The target was a bacterial redoxin domain-containing protein.

Target sequence: MTPQVQIWIHLDSEENTASLAVKLQELIQSVRKDGKKAYGFMIWTQGDGIKDKLTKLAEEKKIEDIAICYLPDKQKESYLKLYKVELSEKLRNIVFVYRNKRLETKFINLDAKDFKKVEDAFKAIIQ

Starting minibinder sequence: QDFLFGLEDDSKKIPFVFVNKNSGYDKWISTLELEVGEDEYIYISIYVKRISKDEYEGYIFISKDPNADKEIFKKLDKQ

A model of the two together, with the target as the first chain:
């Protein structure tokens, strides 16, 4: 099983999410340059209205080695049920670091300036 | 500890859309086990299938079955 970082973006600033994307890509690239497999996913809970902003983010920051994704509008009912307990205006992001189904750690409302915590956790599971 | 996934049914399938098409995988699945209560677990699977050269179909599948990912992979492989 390939180790992964999975980030859900709910109500976070554009500045923080852009920085998270750049830092996550740099982490994945670094691990891959060392010959290890690694995946990074970022999933925005916003609907179709975020598509253009995400396309611009990926183009301008040249995000090519991690997935930039969003949940489409016509699945909003399913999304709301997924987050029915934790949907609040205070939820910004959630970061999962895991391998082989096992969660190493999670971070809630992570500021990009603290991304070293993700790097340390990920490196602990890659070897 | 403020983050919880709620699951009303035994499983849930949620499509997602890639903005960048750089995954590079024909078929792929990754599953996370998440404790959502005392001895209660859900399994969050991300799976991707390449539809064409530059088009991917992606889904999040949430299930209470620890083996749901194996059945998803079999279905993806048959297509």
């Amino acid at each position: 099983m390939t180790p992964q970082v999975q980030i859900w973006i709910h109500l976070d600033s554009e500045e923080n999410t852009a920085s998270l994307a750049v830092k996550l890509q740099e982490l994945i690239q670094s691990v891959r340059k060392d010959g290890k497999k690694a995946y990074g996913f970022m999933i925005w809970t916003q609907g179709d209205g975020i598509k253009d902003k995400l396309t611009k983010l990926a183009e301008e920051k040249k995000i090519e080695d991690i997935a930039i994704c969003y949940l489409p509008d016509k699945q909003k009912e399913s999304y709301l049920k997924l987050y029915k307990v934790e949907l609040s205006e205070k939820l910004r992001n959630i970061v999962f670091v895991y391998r082989n189904k096992r969660l190493e750690t999670k971070f809630i409302n992570l500021d990009a300036k603290d991304f070293k915590k993700v790097e340390d956790a990920f490196k602990a599971i890659i070897q | 500890q403020d983050f919880l996934f709620g699951l009303e049914d035994d499983s849930k399938k949620i499509p997602f859309v890639f903005v960048n098409k750089n995954s590079g995988y024909d078929k792929w699945i990754s599953t996370l086990e998440l404790e959502v209560g005392e001895d209660e677990y859900i399994y969050i699977s991300i799976y991707v299938k390449r539809i064409s050269k530059d088009e991917y179909e992606g889904y999040i599948f949430i299930s209470k079955d620890p083996n749901a990912d194996k059945e998803i992979f079999k279905k993806l492989d048959k297509q």

All structures and effects described here were computed, not measured, with each outcome resting on how a modelled interface was rated.

The first design carried the binder substitution V19Y, and predicted binding was greatly reduced. In the starting sequence, this loop valine lay against target residues L54 and T55 on a helix and I68 and Y70 on a strand, while its backbone hydrogen-bonded to that of I68. The tyrosine variant could not be placed reliably on the target, so its contacts are unknown. A site that suited a small branched side chain probably had no room for an aromatic ring. The starting sequence remained the parent sequence, the one on which the next design was built and against which it was judged.

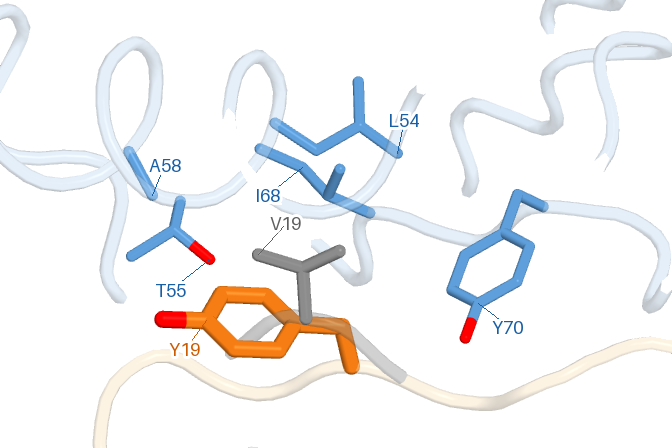
V19Y near target L54, T55, A58, I68 and Y70, with the old side chain in gray, the new one in orange and target residues in blue. Throughout, dashed lines are the polar contacts of just the one model drawn; the discussion ignores those that don't recur across predictions.

F16I, in the same binder loop, also reduced predicted binding sharply. The phenylalanine had rested on C69 in a target strand, and with isoleucine no dependable binding geometry emerged. Since both side chains are hydrophobic, the site appeared to require something more specific, perhaps the reach and flat face of the ring. F16 was retained.

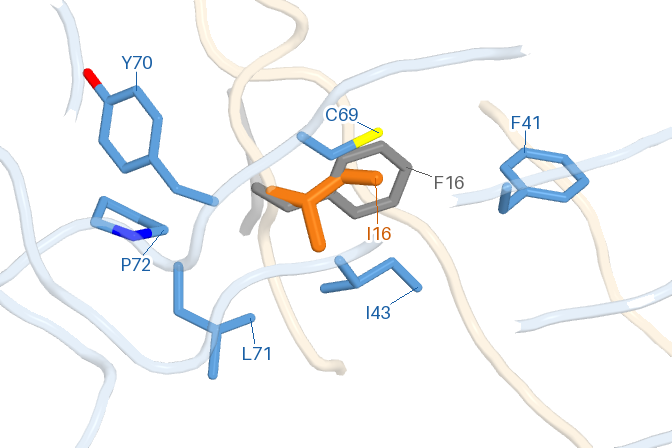
F16I among target residues F41, I43, C69, Y70, L71 and P72.

A large reduction in predicted binding followed P15R, in the binder's first strand. Proline had contacted Q75 on a target helix, whereas the position of the arginine variant on the target was uncertain. Proline restricts its own backbone, and losing that restraint may have loosened the adjoining stretch, binder residues 16 to 20, which ran along the target. The substitution was discarded.

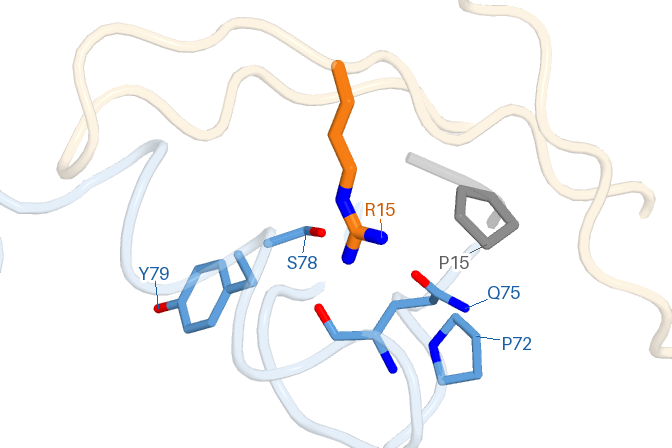
P15R, with the variant superimposed on the earlier design's pose, beside target P72, Q75, S78 and Y79.

With W28V, in the binder's second strand, predicted binding improved. Tryptophan had touched target Q4, Y39 and F41; valine gave up Q4 but stayed against the aromatic residues. Nearby, binder Y25 gained a hydrogen bond to the backbone of target D65. The bulky indole may have been more than this surface could comfortably accommodate, and its removal may have let the neighboring loop settle. This design became the parent sequence.

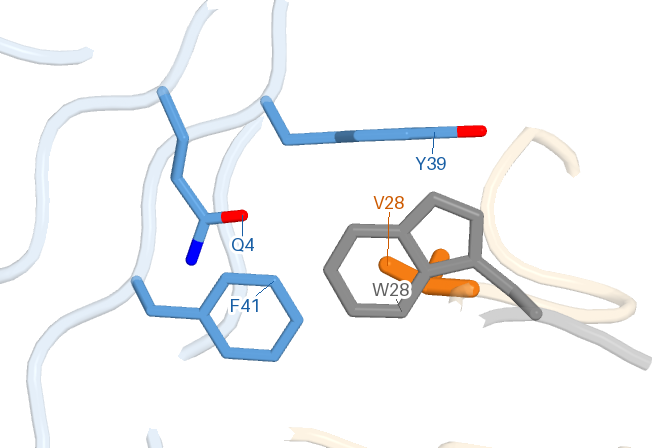
W28V beside target residues Q4, Y39 and F41.

V28F left predicted binding essentially unchanged. Phenylalanine met target Y39 and F41 just as valine had, although a backbone hydrogen bond between binder G6 and target Y83 disappeared. Position 28 thus accepted either a small branched side chain or a single ring, and facing aromatic residues did not in itself make an aromatic partner preferable. Valine stayed in the parent sequence.

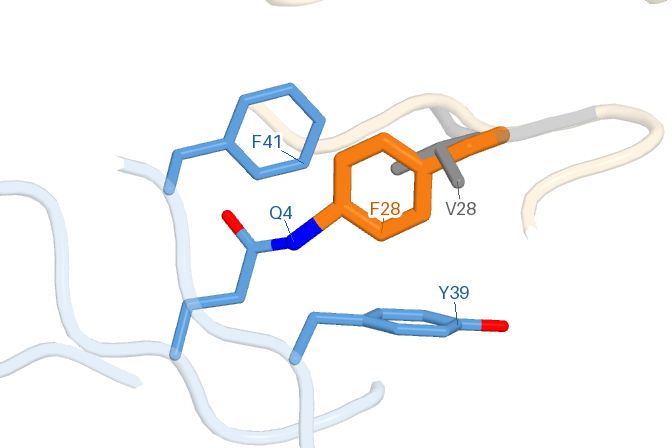
V28F with target Q4, Y39 and F41.

The loop substitution Y25F reduced predicted binding. The binder's tyrosine had lain against target Y39, F41, D65 and A67 and formed hydrogen bonds to the backbone of G40 and D65. Phenylalanine preserved the contacts with Y39, F41 and A67 but lost the hydrogen bonds and the packing against D65. A new contact between binder I14 and target Y79 did not compensate. Because the two side chains differ only by a hydroxyl, which can both donate and accept hydrogen bonds, that group was the likely source of tyrosine's advantage. Y25 was kept.

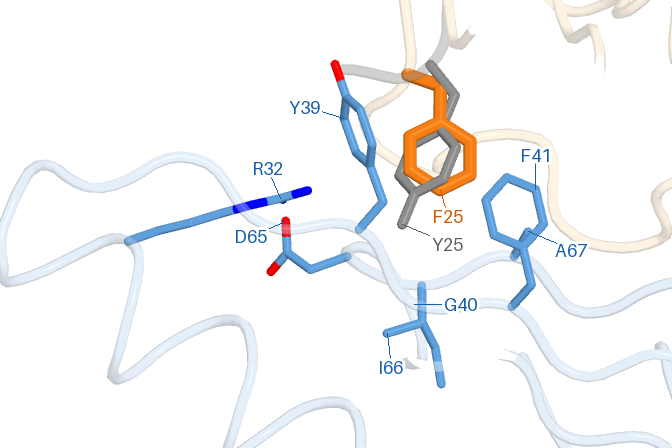
Y25F amid target residues R32, Y39, G40, F41, D65, I66 and A67.

Predicted binding improved with N22I, in the same loop. Asparagine had hydrogen-bonded to the backbone of target I66, whereas isoleucine made a nonpolar contact with target A67. A hydrogen bond must repay the cost of stripping water from both partners, and here hydrophobic packing may have been the better exchange. Other contacts shifted too, which makes the cause less certain: binder F3 moved from target V85 to I108, binder Y25 left target A67, and binder G6 lacked its backbone bond to target Y83. N22I joined W28V in the parent sequence.

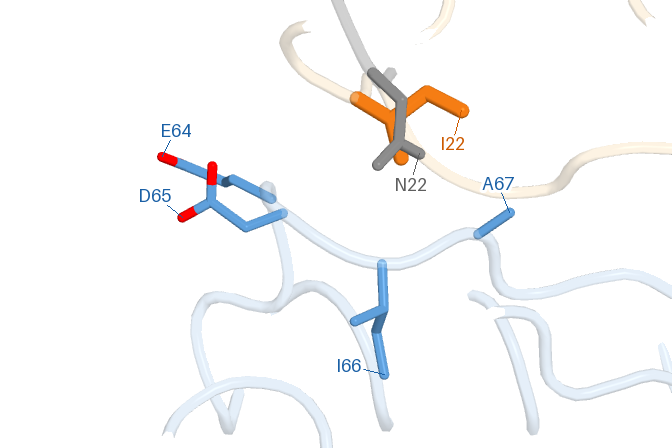
N22I alongside target E64, D65, I66 and A67.

F3L, near the binder's N terminus, made no appreciable difference to predicted binding. Phenylalanine had reached a largely hydrophobic patch formed by target Y83, L91, I94 and I108, while leucine found no consistent partner. That these contacts could vanish at so little cost suggests that the terminal loop was mobile and contributed less than its modelled packing implied. The substitution was not carried forward.

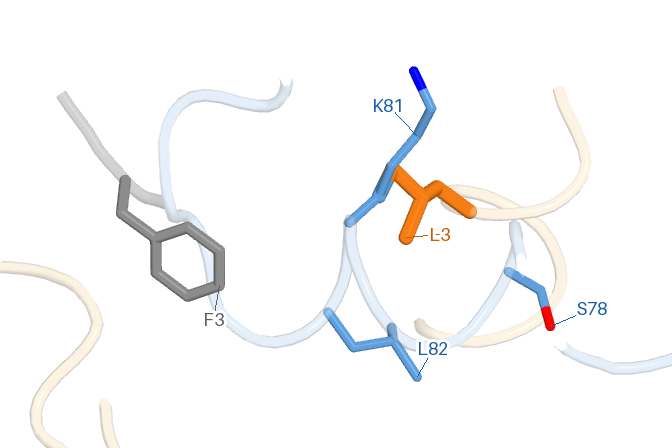
F3L, with the old binder superimposed on the new pose, near target S78, K81 and L82.

After the charge reversal E33K, in the binder's second strand, predicted binding was about the same. Glutamate and lysine each formed a main-chain hydrogen bond with target K101, and such a bond is largely indifferent to the side chain, which probably explains the tolerance. Contacts of binder F3 with target I108 and of binder I62 with target L82 were lost without evident penalty. The parent sequence kept E33.

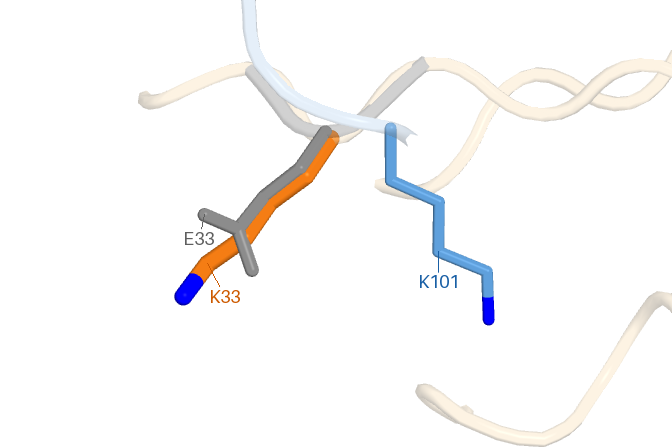
E33K next to target residue K101.

The design bearing Y25R showed reduced predicted binding. In the parent sequence, tyrosine contacted target Y39, F41, D65 and I66 and hydrogen-bonded to the backbone of G40 and D65; arginine retained only the contact with Y39. Binder S23 also traded a backbone hydrogen bond to target R32 for a hydrogen bond to D65. Read together with Y25F, the result suggests that neither a plain ring nor a long polar side chain could replace a hydroxyl held in place by a ring. Tyrosine again stayed.

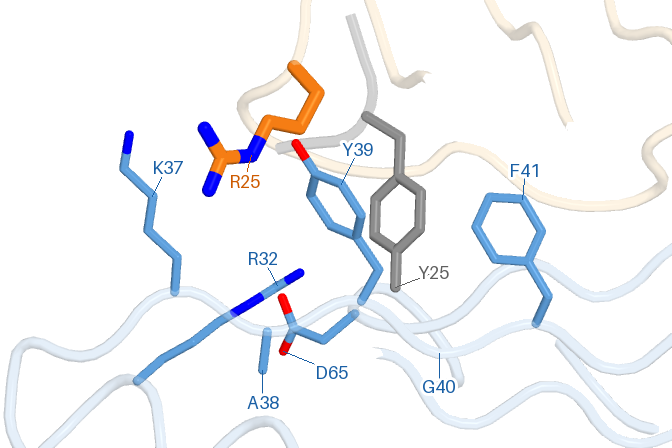
Y25R with target residues R32, K37, A38, Y39, G40, F41 and D65.

P15V reduced predicted binding, though less severely than arginine had in the earlier background. Proline's packing against target Q75 gave way to a hydrogen bond from the valine backbone to the same residue, and binder Y25 lost its packing against target D65. As a compact, uncharged replacement also fell short, arginine's size and charge were unlikely to be the whole explanation at this position. The shape or rigidity of proline seemed to matter, and P15 was retained.

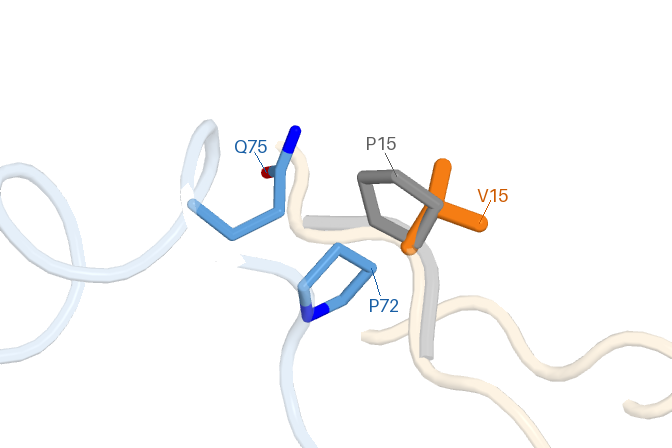
P15V beside target P72 and Q75.

Predicted binding was reduced by the loop substitution N20W. The binder's asparagine had nestled against target I68 and hydrogen-bonded to the backbone of I63, I66 and I68. Tryptophan lay instead against target T55, A58 and E59. Binder K21 gained packing and a salt bridge with target E64, and binder F3 shifted from target I108 to V85. The new interactions apparently could not replace a small amide that satisfied the target's exposed backbone groups, and the design was set aside.

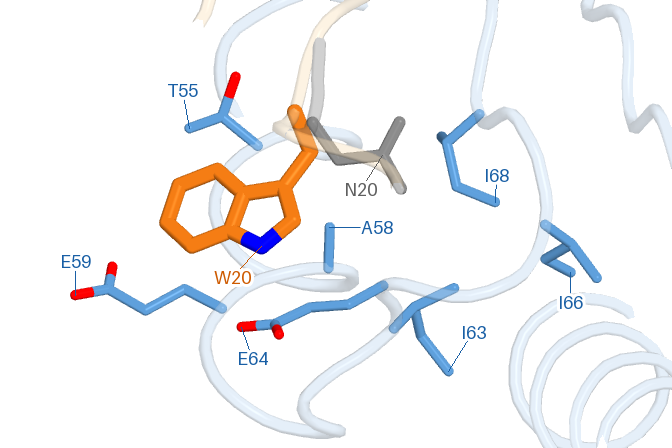
N20W among target residues T55, A58, E59, I63, E64, I66 and I68.

K13L, in the binder's first strand, improved predicted binding. Lysine had only grazed target Q75, and leucine did no more, so the contacts do not explain the gain. An effect on the binder's own strand is possible but was not demonstrated. The parent sequence now carried K13L, N22I and W28V.

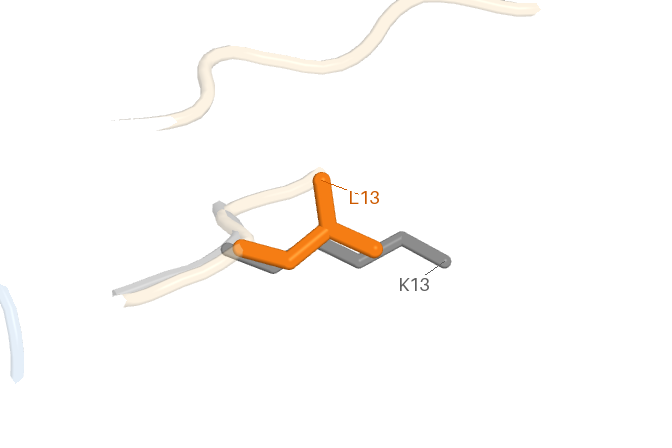
K13L, with no target residue near enough to be drawn.

When F3L was made in this new parent sequence, predicted binding was again effectively unchanged. Here phenylalanine touched only target L91, while leucine touched both L91 and I108. The same substitution had therefore removed contacts in one background and extended them in another with equally little consequence, strengthening the inference that this residue's exact placement mattered little. F3 remained.

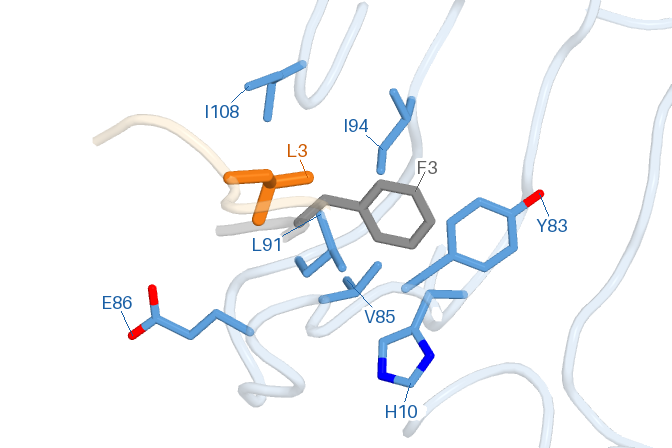
F3L near target H10, Y83, V85, E86, L91, I94 and I108.

Predicted binding held steady with G6V, in the binder's N-terminal loop. Glycine's main-chain hydrogen bond with target L82 survived, and the added side chain leaned against target K84. The loop evidently had room for valine, but contact with a flexible lysine probably offered little reward. The substitution was not adopted.

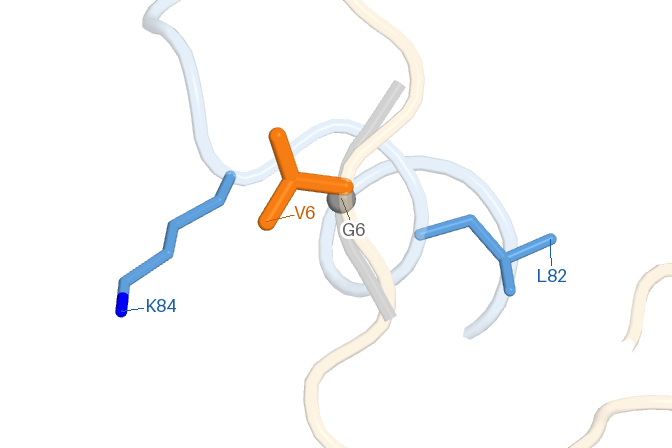
G6V with target residues L82 and K84.

Q1F neither improved nor reduced predicted binding to any clear degree. The binder's terminal glutamine had no persistent contact with the target, whereas phenylalanine reached target F96 and K106. The cost of immobilizing a chain end may have offset whatever the ring gained by packing. The parent sequence was left as it was.

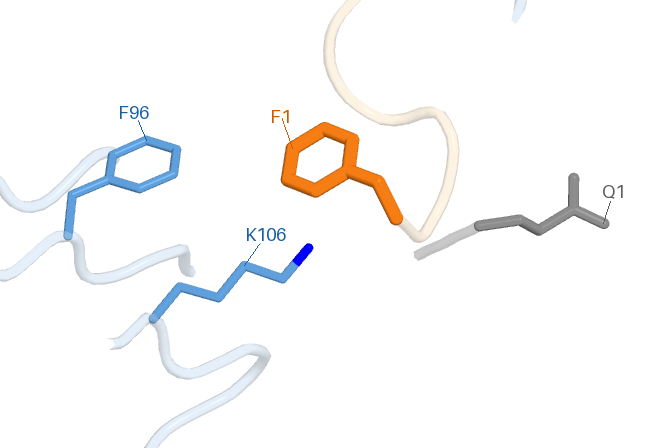
Q1F, with the old binder overlaid on the new pose, beside target F96 and K106.

The conservative loop substitution K21R left predicted binding much as before. Both the binder's lysine and the arginine that replaced it made only marginal contact with target I63 and E64. With the positive charge preserved and no firm interaction for the guanidinium group, the two were apparently interchangeable. Lysine was kept.

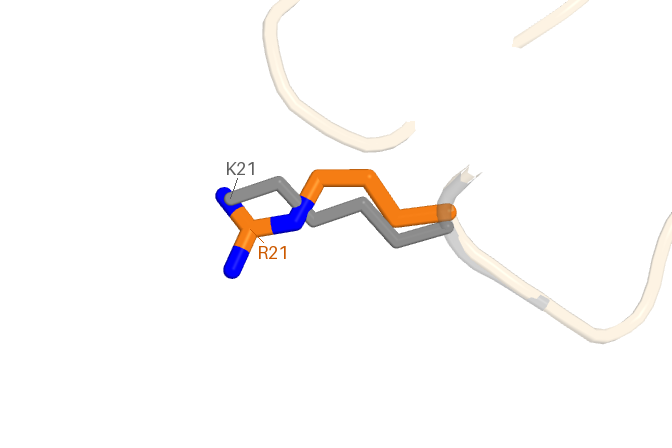
K21R, with no target residue within drawing distance.

With D2E, predicted binding showed no real change. The binder's aspartate had just brushed target I108, while the longer glutamate formed a salt bridge with target K106. Ion pairs on a flexible terminus compete with water and often yield little net benefit, which may have been the case here. This substitution was not retained.

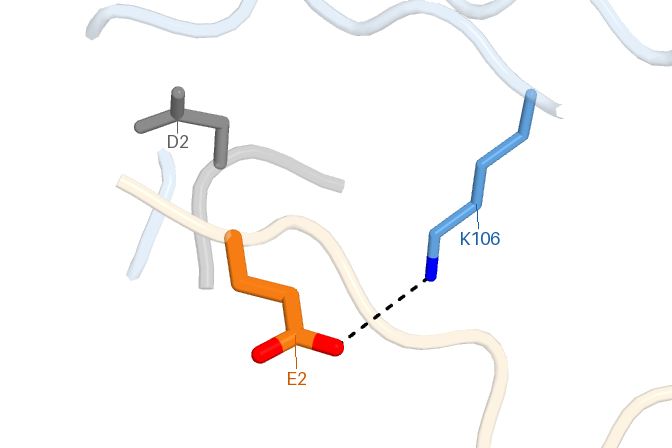
D2E, with the old binder overlaid on the new pose, next to target K106.

The best design overall combined K13L, N22I and W28V. Its predicted binding was greatly improved over that of the starting sequence, and its interface was modelled with confidence.

Final minibinder sequence: QDFLFGLEDDSKLIPFVFVNKISGYDKVISTLELEVGEDEYIYISIYVKRISKDEYEGYIFISKDPNADKEIFKKLDKQ

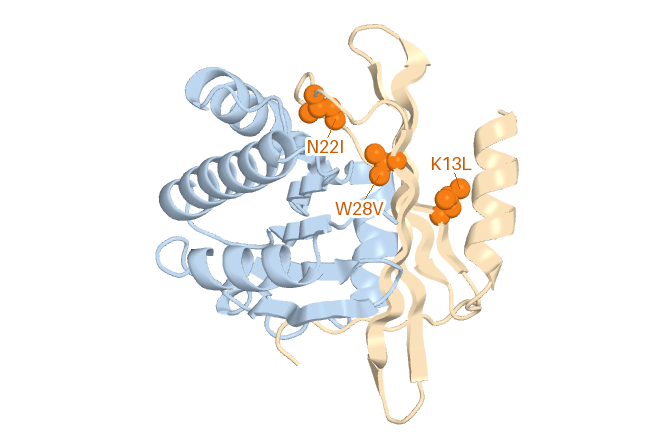
The whole final complex, with the target in pale blue, the binder in pale orange and the side chains changed by K13L, N22I and W28V as orange spheres.

For this target, the predictions favor a binder whose residues 15 to 20 closely follow the target strand from A67 to Y70 and its surroundings, with binder V17 and V19 pairing backbone to backbone with target Y70 and I68. The preferred binder side chains are proline at 15, a phenyl ring at 16 against target F41 and C69, a compact hydrophobic residue at 19 between the target's helix and strand, and asparagine at 20 to hydrogen-bond with the target backbone. Farther along, the predictions favor isoleucine at 22 against target A67, tyrosine at 25 for both its ring and its hydroxyl, and valine or phenylalanine at 28 against target Y39 and F41. Leucine is preferred to lysine at 13, for reasons the contacts leave open. Binder F18, L32 and L34 also supply nonpolar packing in the model, although they were never varied.

The changes to avoid, according to the predictions, are a bulky aromatic residue at binder position 19 or 20, tryptophan at 28, and loss of the proline at 15, the ring at 16 or the hydroxyl at 25. Positions 1, 2, 3, 6, 21 and 33 tolerated the substitutions tried, and extra contacts from the N-terminal loop brought no clear gain. Predicted binding depended most on side chains of suitable shape along the central loop and on preserving their hydrogen bonds to the target's backbone.